Engineer: The target is pumilarin, from Bacillus safensis: LAKEFGIPGSVAAVVLNVVEAGGAVTTIVSILTAVGSGGLSLIAAAGKETIRQYLKNEIKKKGRKAVIAW

The starting design is a 79-residue minibinder: NKKHKSKKEKKKEFVNLLDEVGAAAKMLFKDPKIAMKMVKKTIKKTDRFAEENEDDEEVQEQAKNIKDLLKYLLRKAAQ

Structure prediction before any mutation:
């Protein structure tokens, strides 16, 4: 998330914690929207998927550390 | 229960903190002054969560990340 979206690592870690702990999708959206253009770009990249499912798939594909760096 | 928190109770507290972070982030766009109050309140709750779980390294890392995000939100609210 850092390389592609400019999302700080601590922010990314919290977002991924919400994804994995079962927090509300609205929490994810609110945090990403507060981040600004990088967060909004990530929401748009999810396309038809919920942002939770999109990030879950990325974690499954590349692992938590790689997603944060991404 | 002061000293008999289960794994389930710790997870519930953690999820509640995440929900409060989300609520503060959402409020940032409605009323930054209220959002700042919510952020400061959530920081105190996060510190208490960390204090209650001093021997849990995962909780300490989670608390640090939550506080970093909350401080980031505080800076955004001040702009």
């Amino acid at each position: 998330l850092a390389k592609e979206f400019g999302i700080p690592g601590s922010v990314a870690a919290v977002v991924l914690n919400v994804v994995e702990a079962g927090g509300a999708v609205t929490t994810i959206v609110s945090i990403l929207t507060a981040v600004g253009s990088g967060g909004l770009s990530l929401i748009a990249a999810a396309g038809k998927e919920t942002i939770r499912q999109y990030l879950k798939n990325e974690i499954k594909k590349k692992g938590r550390k790689a997603v944060i760096a991404w | 229960n002061k000293k008999h928190k289960s794994k389930k109770e710790k997870k519930k507290e953690f999820v509640n903190l995440l929900d409060e972070v989300g609520a503060a982030a959402k409020m940032l766009f409605k009323d930054p002054k209220i959002a700042m109050k919510m952020v400061k309140k959530t920081i105190k709750k996060t510190d208490r969560f960390a204090e209650e779980n001093e021997d849990d390294e995962e909780v300490q890392e989670q608390a640090k990340n939550i506080k970093d995000l909350l401080k980031y939100l505080l800076r955004k609210a001040a702009q």

How does it sit on the target?

Analyst: All structures and outcomes here come from a structural model, so they are plausible predictions that no measurement has confirmed. Two binder helices lie against a largely hydrophobic, helical surface. On helix 1, F14 and L18 cover target N17, V18 and A21, while V21, A25 and F29 cover target S30, I31, T33 and A34. On helix 3, N65 rests on target A13, and L69 meets target V11, V14 and I31. Binder D68 hydrogen-bonds to target S10, and binder Y72 to the backbone of target V35.

Engineer: What does N65I do to the binder?

Analyst: It ranks far worse. Asparagine sits against target A13, but with isoleucine the binder has no reliable placement. The site may need a polar group, or may fit a branched hydrocarbon poorly.

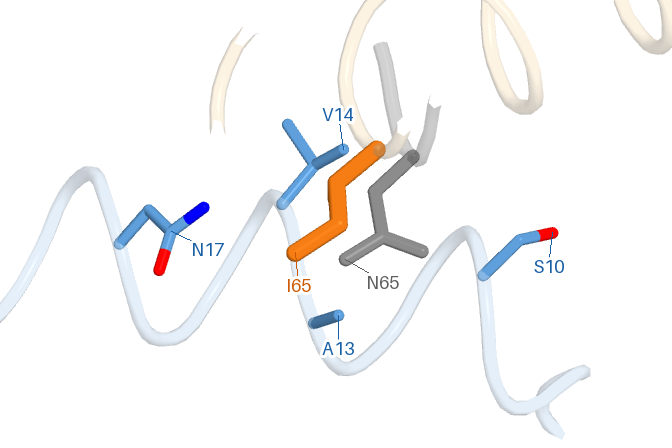
N65I, with the old side chain in gray, the new one in orange, and target S10, A13, V14 and N17 in blue. In every panel, a dashed line is a polar contact in that particular model; some don't hold up in repeat predictions, and the text doesn't count them.

Engineer: And N65E at the same position?

Analyst: That is predicted to be neutral. Glutamate keeps the contact with target A13 and hydrogen-bonds to target N17. Other hydrogen bonds appear, while binder D68 leaves target S10. A polar replacement seems tolerated, but the starting design remains the parent.

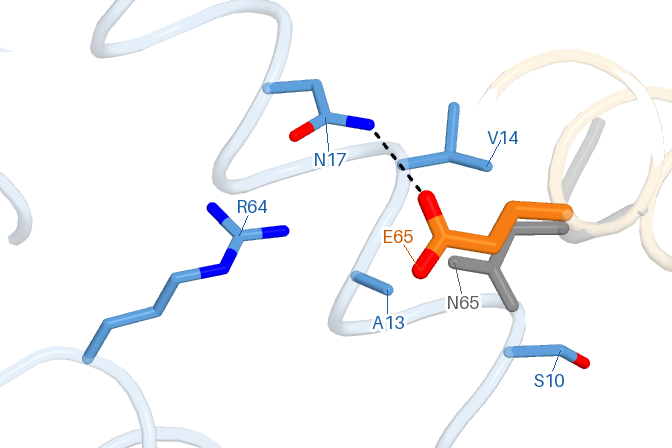
N65E with target S10, A13, V14 and N17.

Engineer: How does F14E fare, on helix 1?

Analyst: It ranks about level with the parent. The ring lies against target N17 and A21, whereas glutamate only grazes N17, which suggests that this ring's packing contributes little.

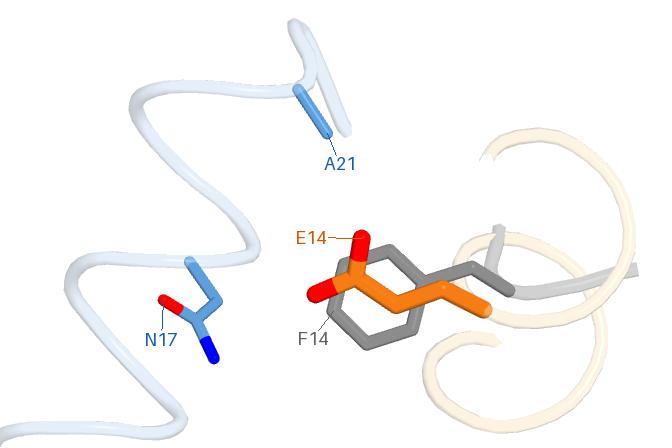
F14E beside target N17 and A21.

Engineer: What about K76F, on helix 3?

Analyst: This mutant is predicted to bind worse. Lysine brushes target A34 and V35, while phenylalanine finds no lasting contact. Binder Y72 also loses its hydrogen bond and packing with target V35, which may account for the cost.

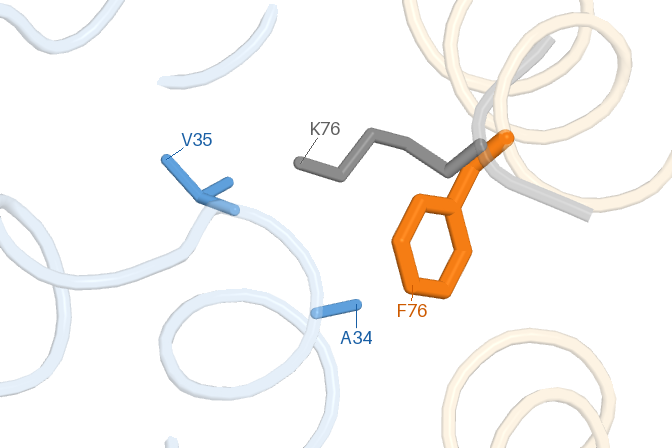
K76F near target A34 and V35.

Engineer: What happens with L69F?

Analyst: It underperforms in silico. Leucine reaches target V11, V14 and I31, and phenylalanine keeps only V11 and I31. Despite new hydrogen bonds elsewhere, binder A25 and Y72 lose packing against target I31 and V35, respectively. The ring may be too bulky for this spot.

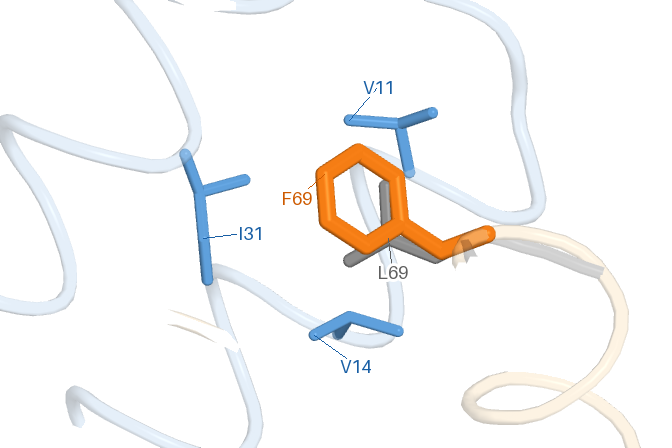
L69F with target V11, V14 and I31.

Engineer: How about G22E+N65E+K76R?

Analyst: The combination ranks far worse. In the parent, G22 lightly touches target T27 and S30, N65 meets target A13, and K76 skims target A34 and V35. The mutant has no dependable binding arrangement. N65E is neutral alone, but I cannot separate the other two changes from an effect of combining them.

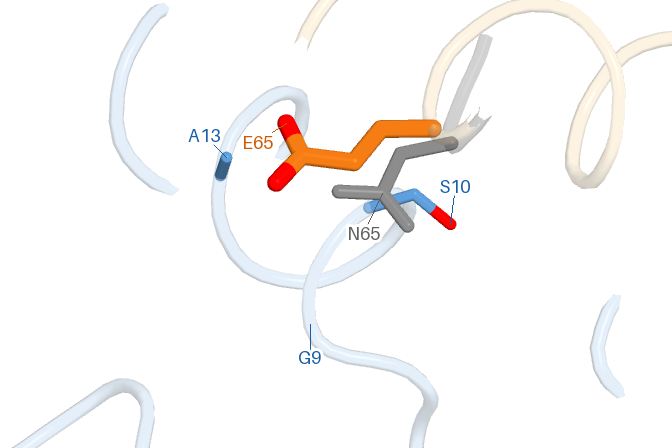
N65E with target G9, S10 and A13, the old binder overlaid on the new pose.

Engineer: What does K26N do?

Analyst: It is predicted to be harmless, with no gain. Lysine and asparagine both make only glancing contact with target S30, so this helix 1 position seems to have little to lose.

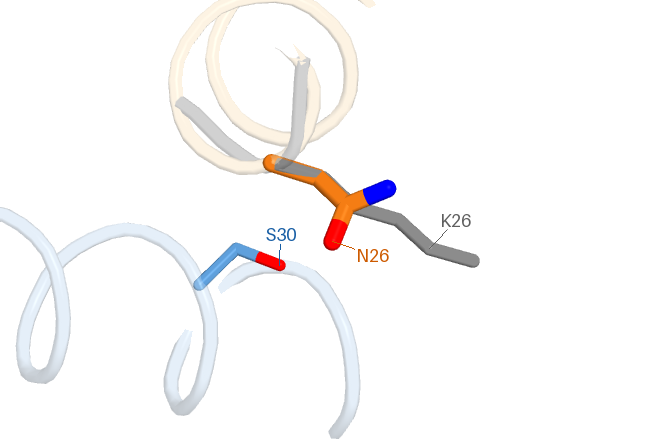
K26N beside target S30.

Engineer: And F14Y?

Analyst: That change is predicted to be deleterious. Tyrosine adds a hydrogen bond to target N17 but gives up target A21, and binder A25 loses target I31. Since glutamate also gives up A21 without penalty, I suspect that accommodating the longer aromatic side chain disturbs the fit of helix 1.

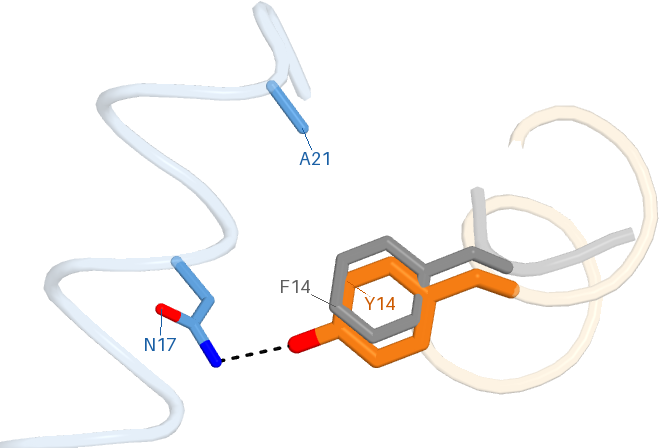
F14Y with target N17 and A21.

Engineer: How does F29K compare with the parent?

Analyst: It ranks about the same. Phenylalanine covers target T33 and A34, and lysine keeps T33, plausibly through its hydrocarbon stem. Binder Y72 gains packing against target P8 and V11, which may offset the loss.

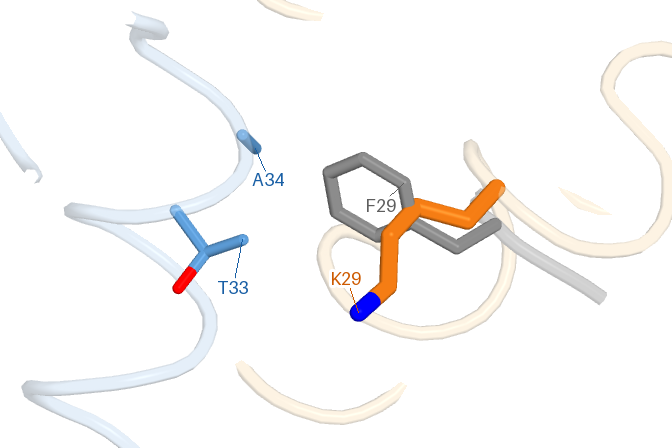
F29K near target T33 and A34.

Engineer: What about N65Q?

Analyst: It is predicted to bind about as well as the parent, which is still the starting design. Like glutamate, glutamine stays on target A13 and hydrogen-bonds to target N17, while binder D68 lets go of target S10. The extra reach appears to trade one polar contact for another.

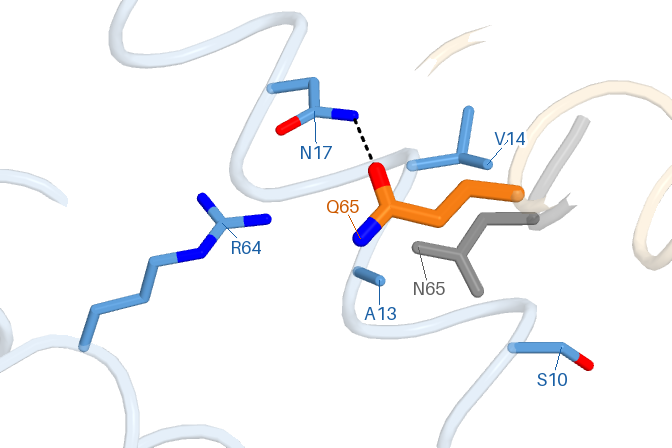
N65Q with target S10, A13, V14 and N17.

Engineer: What comes of V15L+L18F+L69A?

Analyst: This mutant is predicted to bind far better and becomes the parent. L15 rests against target A21, which valine hardly reaches. F18 keeps leucine's contacts with target N17 and V18 and adds V14. On helix 3, A69 gives up target V14 and I31 and sits against target S10 and V11.

The large ring and small alanine may be complementary, with one taking over target V14 as the other withdraws. Binder Q62 also gains target N17, and Y72 gains target P8 and V11, while binder F14 leaves target N17 and D68 leaves target S10. This mutant alone cannot assign the credit to any one change.

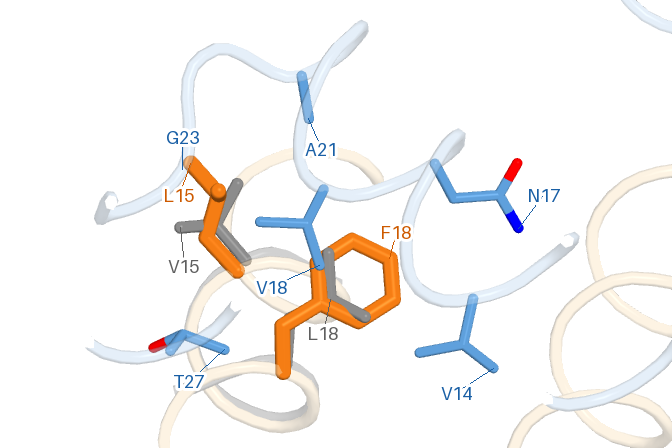
L18F and V15L with target V14, N17, V18 and A21.

Engineer: On that parent, what does G22E do alone?

Analyst: It ranks slightly better and is carried forward. Glycine has no side chain and scarcely meets target T27, S30 and I31. Glutamate lies against target T26, T27 and S30 and hydrogen-bonds to both threonines, whose hydroxyls suit a carboxylate. Binder A25 loses target I31, perhaps limiting the gain. The earlier triple containing G22E, on a different parent, is thus a poor guide to its effect here.

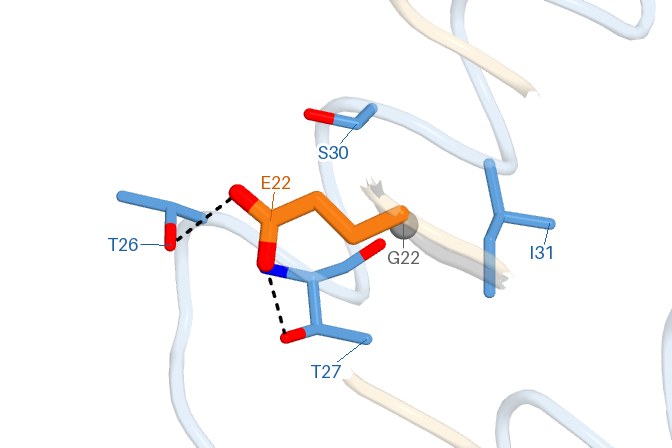
G22E with target T26, T27, S30 and I31.

Engineer: And F29Y?

Analyst: It is predicted to be neutral, so F29 stays. Tyrosine preserves the packing against target T33 and A34 and adds hydrogen bonds to their backbone. Those bonds may merely replace ones made with water.

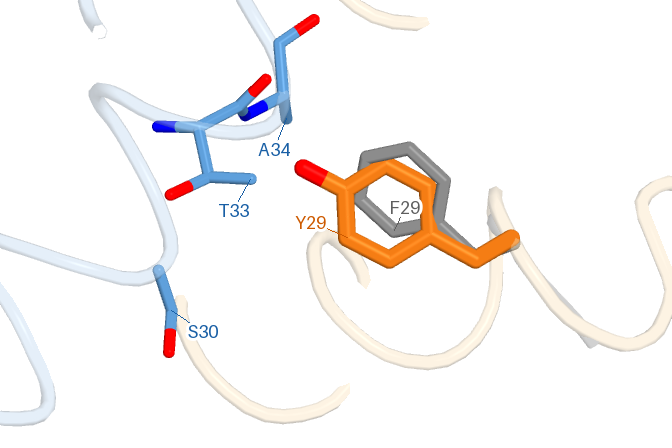
F29Y beside target S30, T33 and A34.

Engineer: How does N65F fare?

Analyst: It is predicted to be very harmful. The parent has asparagine against target A13, while the mutant cannot be placed with confidence. Isoleucine behaves likewise and both glutamate and glutamine are tolerated, so the position appears to favor polar side chains over bulky hydrophobic ones.

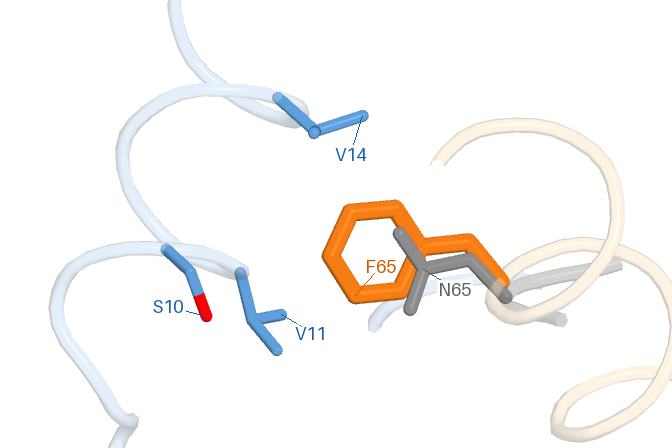
N65F with target S10, V11 and V14, the old binder overlaid on the new pose.

Engineer: What about V21T+I66Q+K76R?

Analyst: It underperforms the parent by a wide margin in silico. T21 retains valine's contact with target I31, and Q66 presses on target V14, which isoleucine only brushes. R76 exchanges lysine's packing against target V35 for a hydrogen bond to the backbone of target A34. Some packing appears elsewhere, but binder F18 loses target V14, and binder L73 loses target A34 and V35. Placing polar groups against hydrophobic residues may be costly, though no single change is isolated.

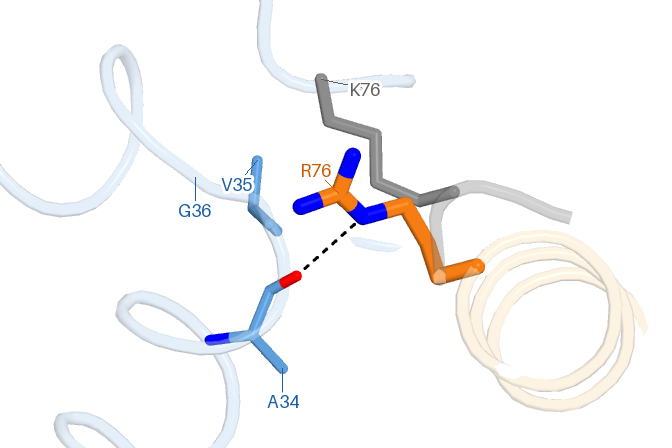
K76R with target A34, V35 and G36.

Engineer: What happens with L15V, which restores the starting residue?

Analyst: It ranks worse, so leucine stays. In this parent L15 only grazes target A21 and G23, and valine grazes A21 alone. The reversal shows that leucine contributes to the predicted binding, though such faint contacts hardly explain why. Its greater tendency to form a helix is one possibility.

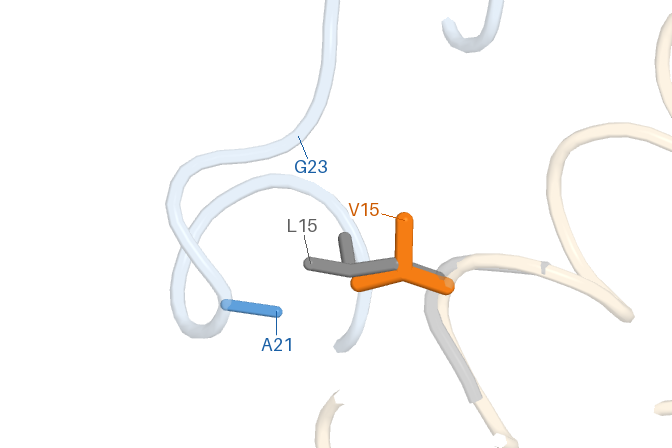
L15V near target A21 and G23.

Engineer: And K2H, in the loop at the binder's N-terminus?

Analyst: It slightly outperforms the parent in silico and is kept. Neither lysine nor histidine has a persistent contact with the target, so the interface offers no explanation.

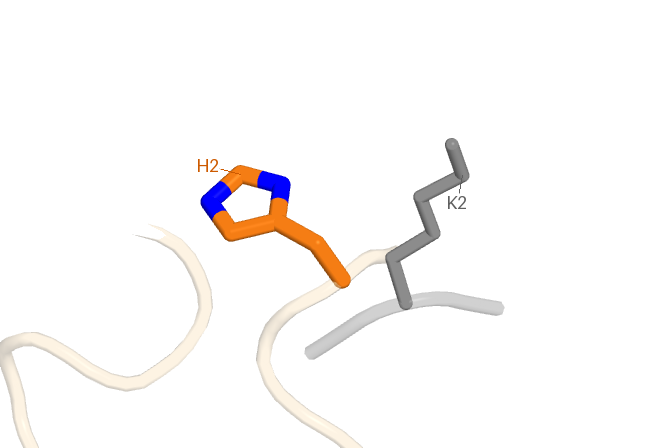
K2H, with no target residue close enough to be drawn.

Engineer: What does F29L+Q62T+K76W do?

Analyst: It is predicted to bind far worse. In the parent, F29 covers target T33 and A34, Q62 meets target N17, and K76 lies against target V35. With all three replaced, no trustworthy pose emerges. Tryptophan is a suspect given K76F, but any of the changes could contribute.

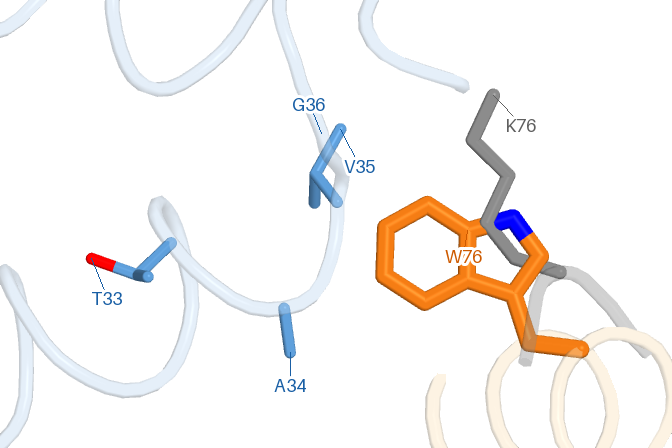
K76W with target T33, A34, V35 and G36.

Engineer: Which design comes out best overall?

Analyst: The one carrying K2H+V15L+L18F+G22E+L69A. It ranks far better than the start, and its interface is predicted with confidence. Its sequence is: NHKHKSKKEKKKEFLNLFDEVEAAAKMLFKDPKIAMKMVKKTIKKTDRFAEENEDDEEVQEQAKNIKDALKYLLRKAAQ

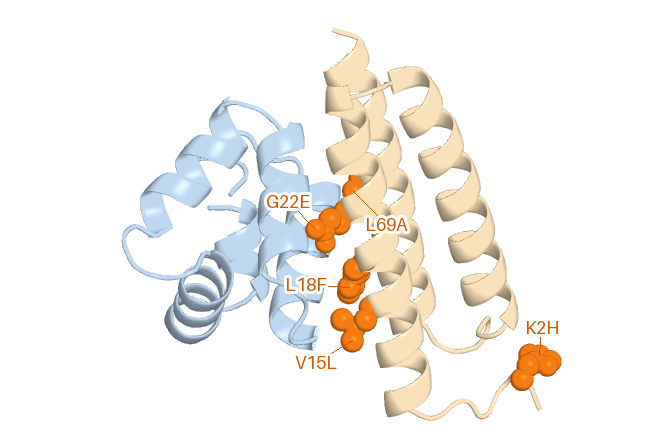
The whole final complex, with the target in pale blue, the binder in pale orange and the side chains that differ from the start as orange spheres.

Engineer: So what does this target want from a binder?

Analyst: The predictions favor a hydrophobic center with well-matched side-chain sizes. Binder F18 covers target V14, N17 and V18, paired with a small A69 against target S10 and V11, and leucine is preferred to valine at binder position 15. Binder V21 meets target I31, Y72 lies on target P8 and V11, and L73 and K76 cover the patch at target A34 and V35.

Around that center they favor polar residues: binder E22 bonding to target T26 and T27, Q62 against target N17, and asparagine, glutamine or glutamate at binder position 65 beside target A13. Binder K11 also hydrogen-bonds to the backbone of target A21. Binder position 29 is permissive, accepting lysine or tyrosine.

On the binder, the predictions disfavor bulky hydrophobic residues at 65, phenylalanine at 69 or 76, and tyrosine at 14. Polar replacements at 21 and 66 are suspect, though seen only in combination. An added hydrogen bond often brings no predicted gain, so each should be weighed against the packing it may disturb.